# Reshaping a nanobody against a DPANN protein adenylyltransferase

The target is a protein adenylyltransferase from the DPANN group, or possibly one domain of it.

Target sequence: MEINKKRIIEELKGKKDELKERGVKRIGLFGSYVKENQNKNSDIDFLVEFENVSADNFFGVFFLLERLFNKKIDLIEIKNLRNELKNVLKEAQYVQI

Starting nanobody, numbered sequentially along the chain: QVQLQESGGGLVQPGGSLRLSCAASGFTFSDFDMYWVRQAPEKGLEWVSTIEPSGNTKYYKDSVKGRFTVSRDNAKNTLYLQMNSLKPEDAAQYYCATIDHSYGGTVYRGQGTQVTVSS

Predicted complex (target, then binder):
Amino acid sequence: MEINKKRIIEELKGKKDELKERGVKRIGLFGSYVKENQNKNSDIDFLVEFENVSADNFFGVFFLLERLFNKKIDLIEIKNLRNELKNVLKEAQYVQI
Amino acid sequence: QVQLQESGGGLVQPGGSLRLSCAASGFTFSDFDMYWVRQAPEKGLEWVSTIEPSGNTKYYKDSVKGRFTVSRDNAKNTLYLQMNSLKPEDAAQYYCATIDHSYGGTVYRGQGTQVTVSS
Repeated sequence: MEINKKRIIEELKGKKDELKERGVKRIGLFGSYVKENQNKNSDIDFLVEFENVSADNFFGVFFLLERLFNKKIDLIEIKNLRNELKNVLKEAQYVQI
Repeated sequence: QVQLQESGGGLVQPGGSLRLSCAASGFTFSDFDMYWVRQAPEKGLEWVSTIEPSGNTKYYKDSVKGRFTVSRDNAKNTLYLQMNSLKPEDAAQYYCATIDHSYGGTVYRGQGTQVTVSS
């Protein structure tokens, strides 16, 4: 089945309990999928905010998303977002966990 | 292009040992933190160990501390995991990984190597 913005947001909402267990406060979709101009080779771009970041939580979320969508995932922790990329904070569509 | 290739997995009995290797290419290995992570069928992914660029600072998940030793050889672009006193709960697909923070958090990982522990 084709992956799109609506499906991604729906799947994230269905995983709220697992994301919360991994320490996620919110997770946002940005890039081509939030803009709805993706193609089948597009990476899915996520922003994540943790209550307490750790390697376990970061990789746990990354691999969850990779399994869930079976596509290449970019996962950016919000506190590591570079200043020249701050506009993605405004474009992203968030799911509160 | 970044490539990570794990090897050294296999079948061992409880209490046995394995040494995993990860050959790295396509990036300046000596500049990056390196990670071991694992995935078992009934559990999600777990972080196992981190080693900083110099090789002097190492971190371990509590359940493997004292049994596993991470190391790196920056001259050979190779990451290692020495696993001693293996338990059935250590059985998993083991991946080496790194994070390129240039764009916030691109993860690179290999295809993994299987560790099976059975009596």

Nothing here has been measured in a lab: the structures and the effects on binding are all predictions.

## 1. G104V

Q: Is complex formation with the target favoured or disfavoured by G104V?

A: Neither; predicted binding is about the same. G104, in the binder's CDR3 loop, only grazes target L75, I76 and E77. Valine rests against target F30 and I76, while binder G105 gains a backbone hydrogen bond with target L75. The added contacts bring no clear benefit, so the starting design remains the reference.

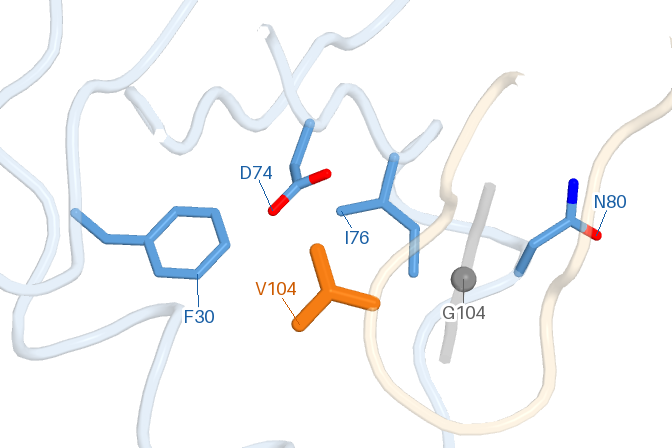
G104V, with the old residue in gray, the new one in orange, and target F30, D74, I76 and N80 in blue. Dashes in these pictures mark polar contacts in a single prediction; a bond that most other predictions lack is treated as absent in the text.

## 2. F32Y

Q: Does F32Y make this nanobody a better binder?

A: No, it is predicted to be much the same. The change adds a hydroxyl to a ring in CDR1, but neither version holds a steady contact with the target. The reference keeps F32.

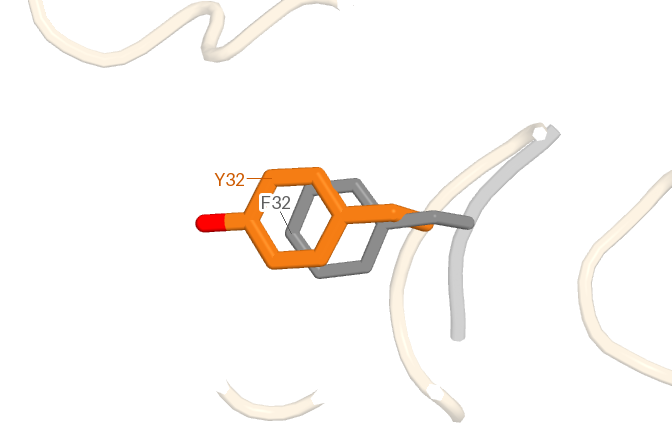
F32Y, with no target residue close enough to be drawn.

## 3. V107M

Q: How would you characterise the impact of V107M on the bound state?

A: The modelled bound state is stabilised. In CDR3, V107 lies against F58, F59 and F62 on a target helix, whereas methionine meets F59, F62 and F63. Its longer, flexible side chain may fit this aromatic surface better.

The pose also shifts, so the benefit need not be purely local. Among other adjustments, binder K61 gains a salt bridge with target D56, and binder W47 loses its backbone hydrogen bond to that residue. This variant becomes the reference.

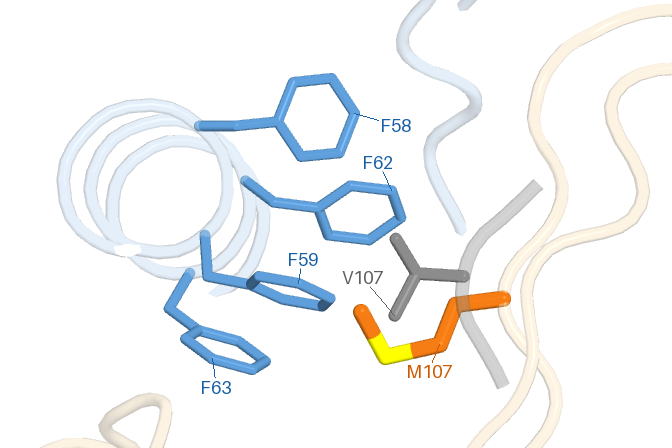
V107M beside target F58, F59, F62 and F63.

## 4. Y35V

Q: Is Y35V positive, negative or null for affinity?

A: Positive, the prediction says. Tyrosine and valine at this CDR1 position both touch target F59, so a compact hydrophobic group seems sufficient and may be easier to accommodate. Elsewhere, binder V37 loses contact with target F59, and binder T106 trades a hydrogen bond to target D74 for contact with target K72. Y35V joins V107M in the reference.

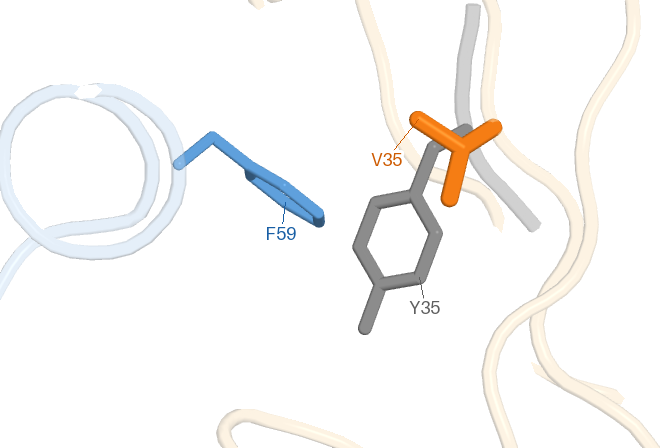
Y35V beside target F59.

## 5. G104F

Q: Does G104F favour or disfavour formation of the complex?

A: Formation is predicted to be disfavoured. In the current reference, binder G104 brushes target F58, L75 and I76. Phenylalanine makes firmer contact with I76, but its ring may be awkward where CDR3 runs close to a target strand. Glycine stays.

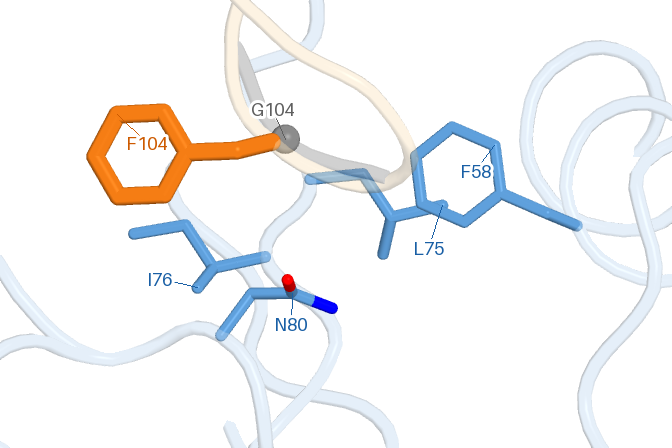
G104F with target F58, L75, I76 and N80.

## 6. T106Y

Q: Is the nanobody a better binder with T106Y?

A: No, it is predicted to be a worse one. T106, in CDR3, sits against target K72 and D74. Tyrosine keeps the K72 contact and makes a backbone hydrogen bond to D74, but no longer nestles against it. A large ring may suit this charged patch less well than small, polar threonine, which is retained.

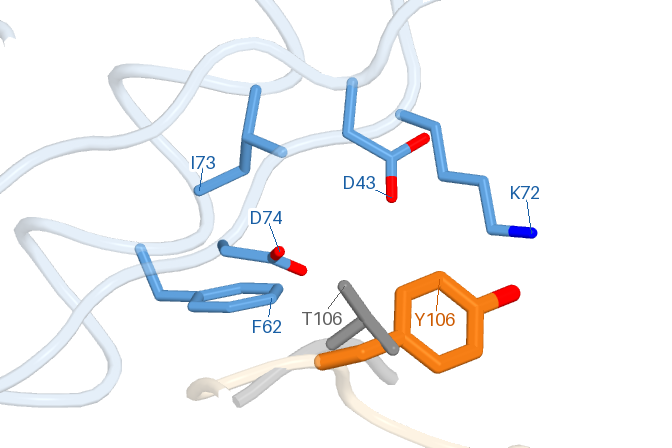
T106Y among target D43, F62, K72, I73 and D74.

## 7. T106L

Q: What does T106L do to the bound state?

A: The computed bound state is destabilised. Leucine preserves the contacts with target K72 and D74 and also reaches target D43. All are charged, and covering them with a side chain that cannot hydrogen bond probably costs more than the extra contact returns. The change is dropped.

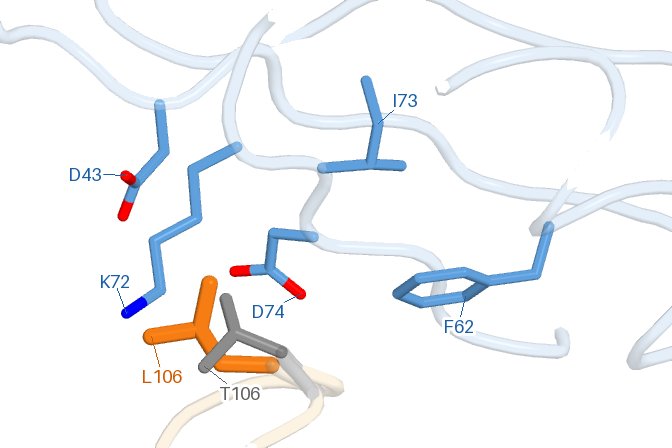
T106L among target D43, F62, K72, I73 and D74.

## 8. G104I

Q: Would you rate G104I as positive, negative or null for affinity?

A: Strongly negative, by prediction. Isoleucine leans on target I76, replacing glycine's light touches on target F58, L75 and I76. That alone does not explain so large a loss. Bulk may strain the loop, although the smaller valine is tolerated in the starting design, which has a different pose. The reference is unchanged.

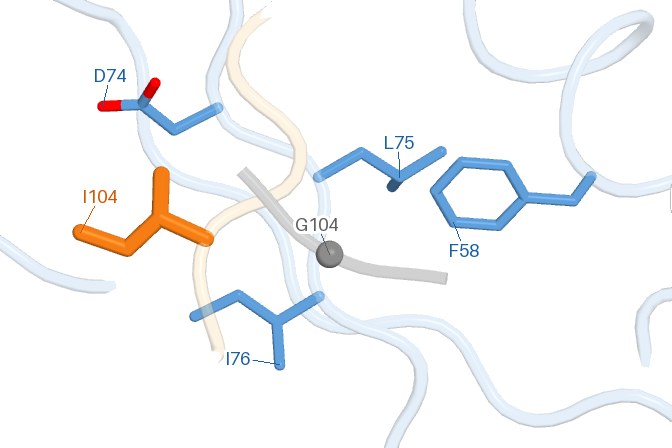
G104I with target F58, D74, L75 and I76.

## 9. Y103W

Q: Is complex formation favoured or disfavoured by Y103W?

A: Neither; modelled formation is essentially unaffected. Y103, in CDR3, lies across target V53, S54, A55 and F58, and its backbone hydrogen bonds with that of target E77. Tryptophan keeps all this and reaches target N80, but gives up tyrosine's hydrogen bond to the A55 backbone. Gain and loss may cancel, and Y103 stays.

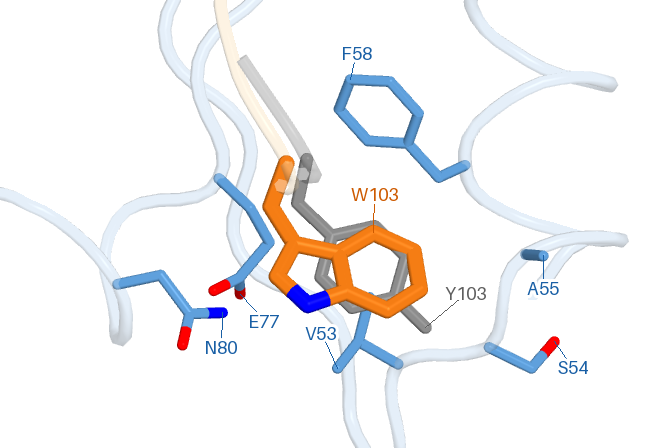
Y103W with target V53, S54, A55, F58, E77 and N80.

## 10. T106P

Q: Does T106P make for a better binder?

A: No, the prediction is for a worse one. Where threonine rests on target K72 and D74, proline only skims these and nearby target D43, F62 and I73. Its ring also restricts the backbone, which may be unwelcome right beside the pairing of binder G105 with target L75. The reference keeps threonine.

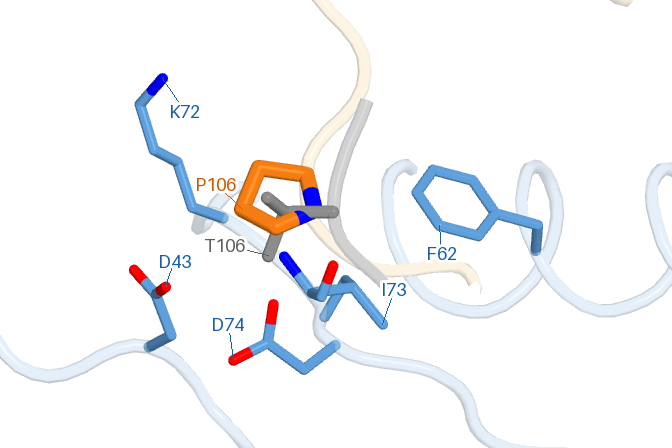
T106P among target D43, F62, K72, I73 and D74.

## 11. M107V

Q: How does M107V affect the bound state?

A: The bound state is predicted to be greatly destabilised. Methionine spans target F59, F62 and F63; with valine restored, the binder cannot be placed reliably, so its new contacts are unknown. This variant differs from the start only by Y35V, which suggests that the benefit of a small residue at binder position 35 depends on M107. Methionine stays.

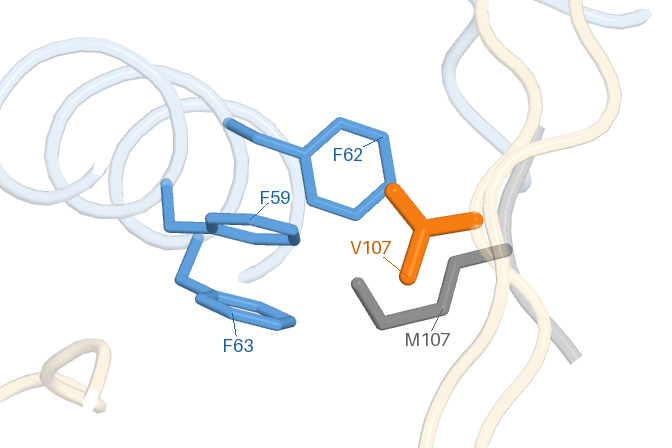
M107V beside target F59, F62 and F63.

## 12. I99L

Q: For affinity, does I99L count as positive, negative or null?

A: Positive, according to the prediction. Both side chains at this CDR3 position contact target F58, F59 and F62, so new partners do not explain the gain. Leucine branches one carbon farther from the backbone and may settle more comfortably among the rings. I99L is carried forward with Y35V and V107M.

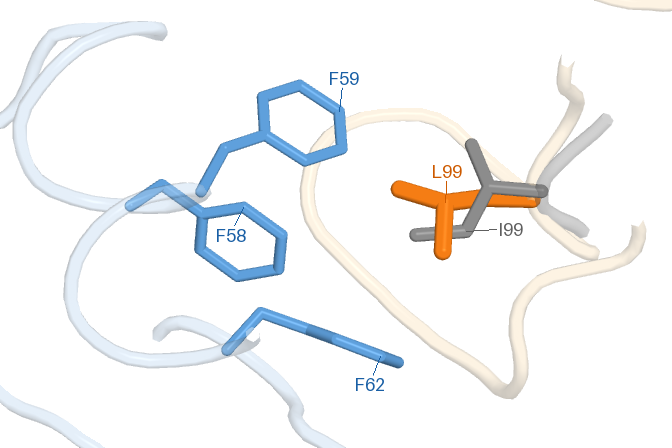
I99L beside target F58, F59 and F62.

## 13. G104L

Q: Does G104L favour or disfavour complex formation with the target?

A: Formation is strongly disfavoured in the prediction. Glycine's glancing contacts with target F58, L75 and I76 give way to leucine pressing on I76, and binder L99 loses target F62. Making room for the side chain appears to disturb the loop's fit against the helix. The change is not kept.

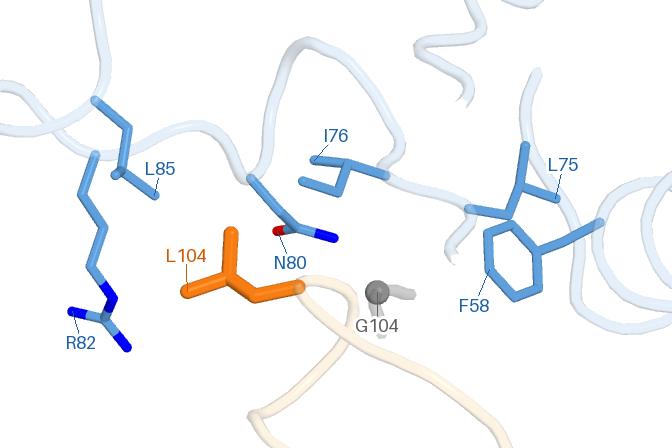
G104L with target F58, L75, I76, N80, R82 and L85.

## 14. G105K

Q: Does G105K make this nanobody a better binder?

A: No, it is expected to be a far worse one. G105, in CDR3, pairs backbone to backbone with target L75. Lysine keeps that hydrogen bond, adds one from its backbone to target D74 and touches target F58. However, binder L99 loses target F62, and binder Y103 loses both target S54 and its hydrogen bond to target A55. These losses plausibly outweigh the local gains, and G105 stays.

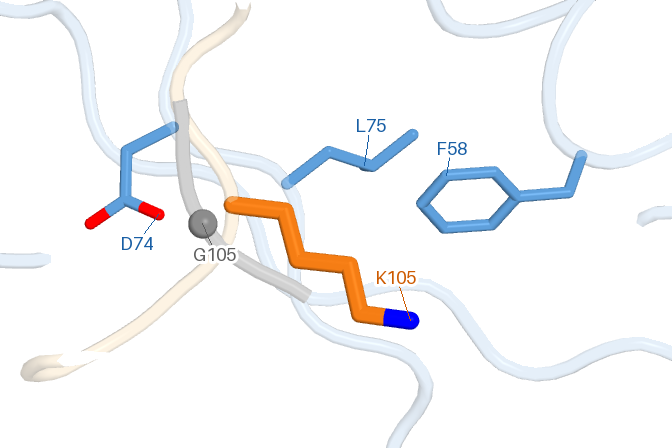
G105K with target F58, D74 and L75.

## 15. Y108G

Q: How would you describe the effect of Y108G on the bound state?

A: The modelled bound state is destabilised. Y108, in CDR3, hardly reaches target K72, and glycine has no lasting contact. Yet binder L99 loses target F62, and binder Y103, while gaining target I76, loses target S54 and its hydrogen bond to target A55. Y108 may help hold the loop in shape, and it is retained.

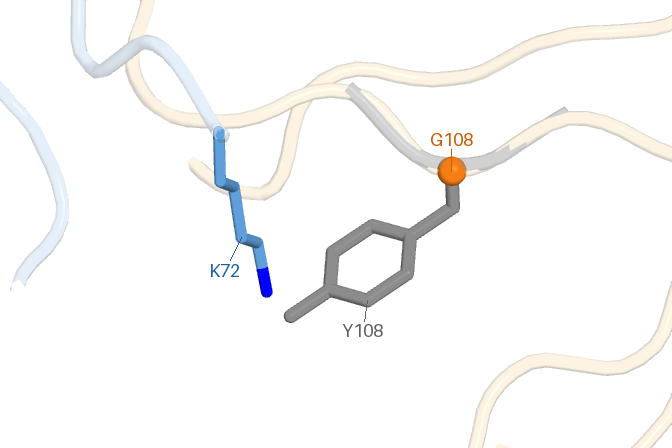
Y108G near target K72.

## 16. T106D

Q: Is T106D positive, negative or null for affinity?

A: Negative, as computed. Aspartate still touches target K72, but in place of threonine's contact with target D74 it puts a negative charge close to both D74 and target D43. Repulsion is the likely cost, and the reference keeps T106.

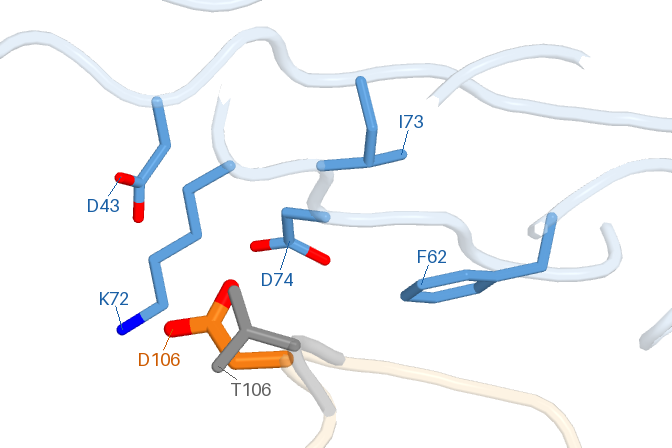
T106D among target D43, F62, K72, I73 and D74.

## What this target wants from a binder

The best design is Y35V/I99L/V107M. It is predicted to bind far better than the starting nanobody, and its interface is modelled with confidence.

Final sequence: QVQLQESGGGLVQPGGSLRLSCAASGFTFSDFDMVWVRQAPEKGLEWVSTIEPSGNTKYYKDSVKGRFTVSRDNAKNTLYLQMNSLKPEDAAQYYCATLDHSYGGTMYRGQGTQVTVSS

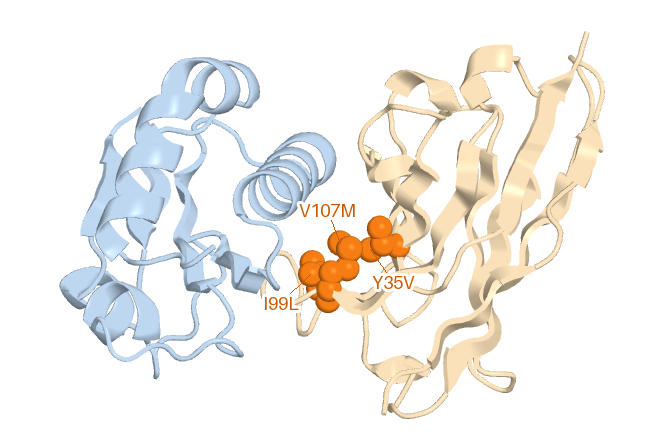
The final complex, with the target in pale blue, the binder in pale orange and the side chains that differ from the start as orange spheres.

The predictions favour well-fitted aliphatic side chains against the target's aromatic patch of F58, F59, F62 and F63. On the binder, that means compact valine at 35, leucine at 99 and the reach of methionine at 107, supported by framework V37, L45 and W47. Binder K61 and R109 add salt bridges with target D56 and E66, respectively, though no variant tests these framework positions.

Along the rest of CDR3, the predictions favour an aromatic residue at 103, where tyrosine and tryptophan fare alike, glycines at 104 and 105 beside the target strand, and threonine at 106. Tyrosine is preferred to glycine at 108 despite making little direct contact.

They argue against large side chains at binder position 104, lysine at 105, a return to valine at 107, and bulky, rigid or acidic replacements at 106. Several of these add a local contact and still weaken predicted binding, so a new contact is best judged by how the whole loop fits afterwards.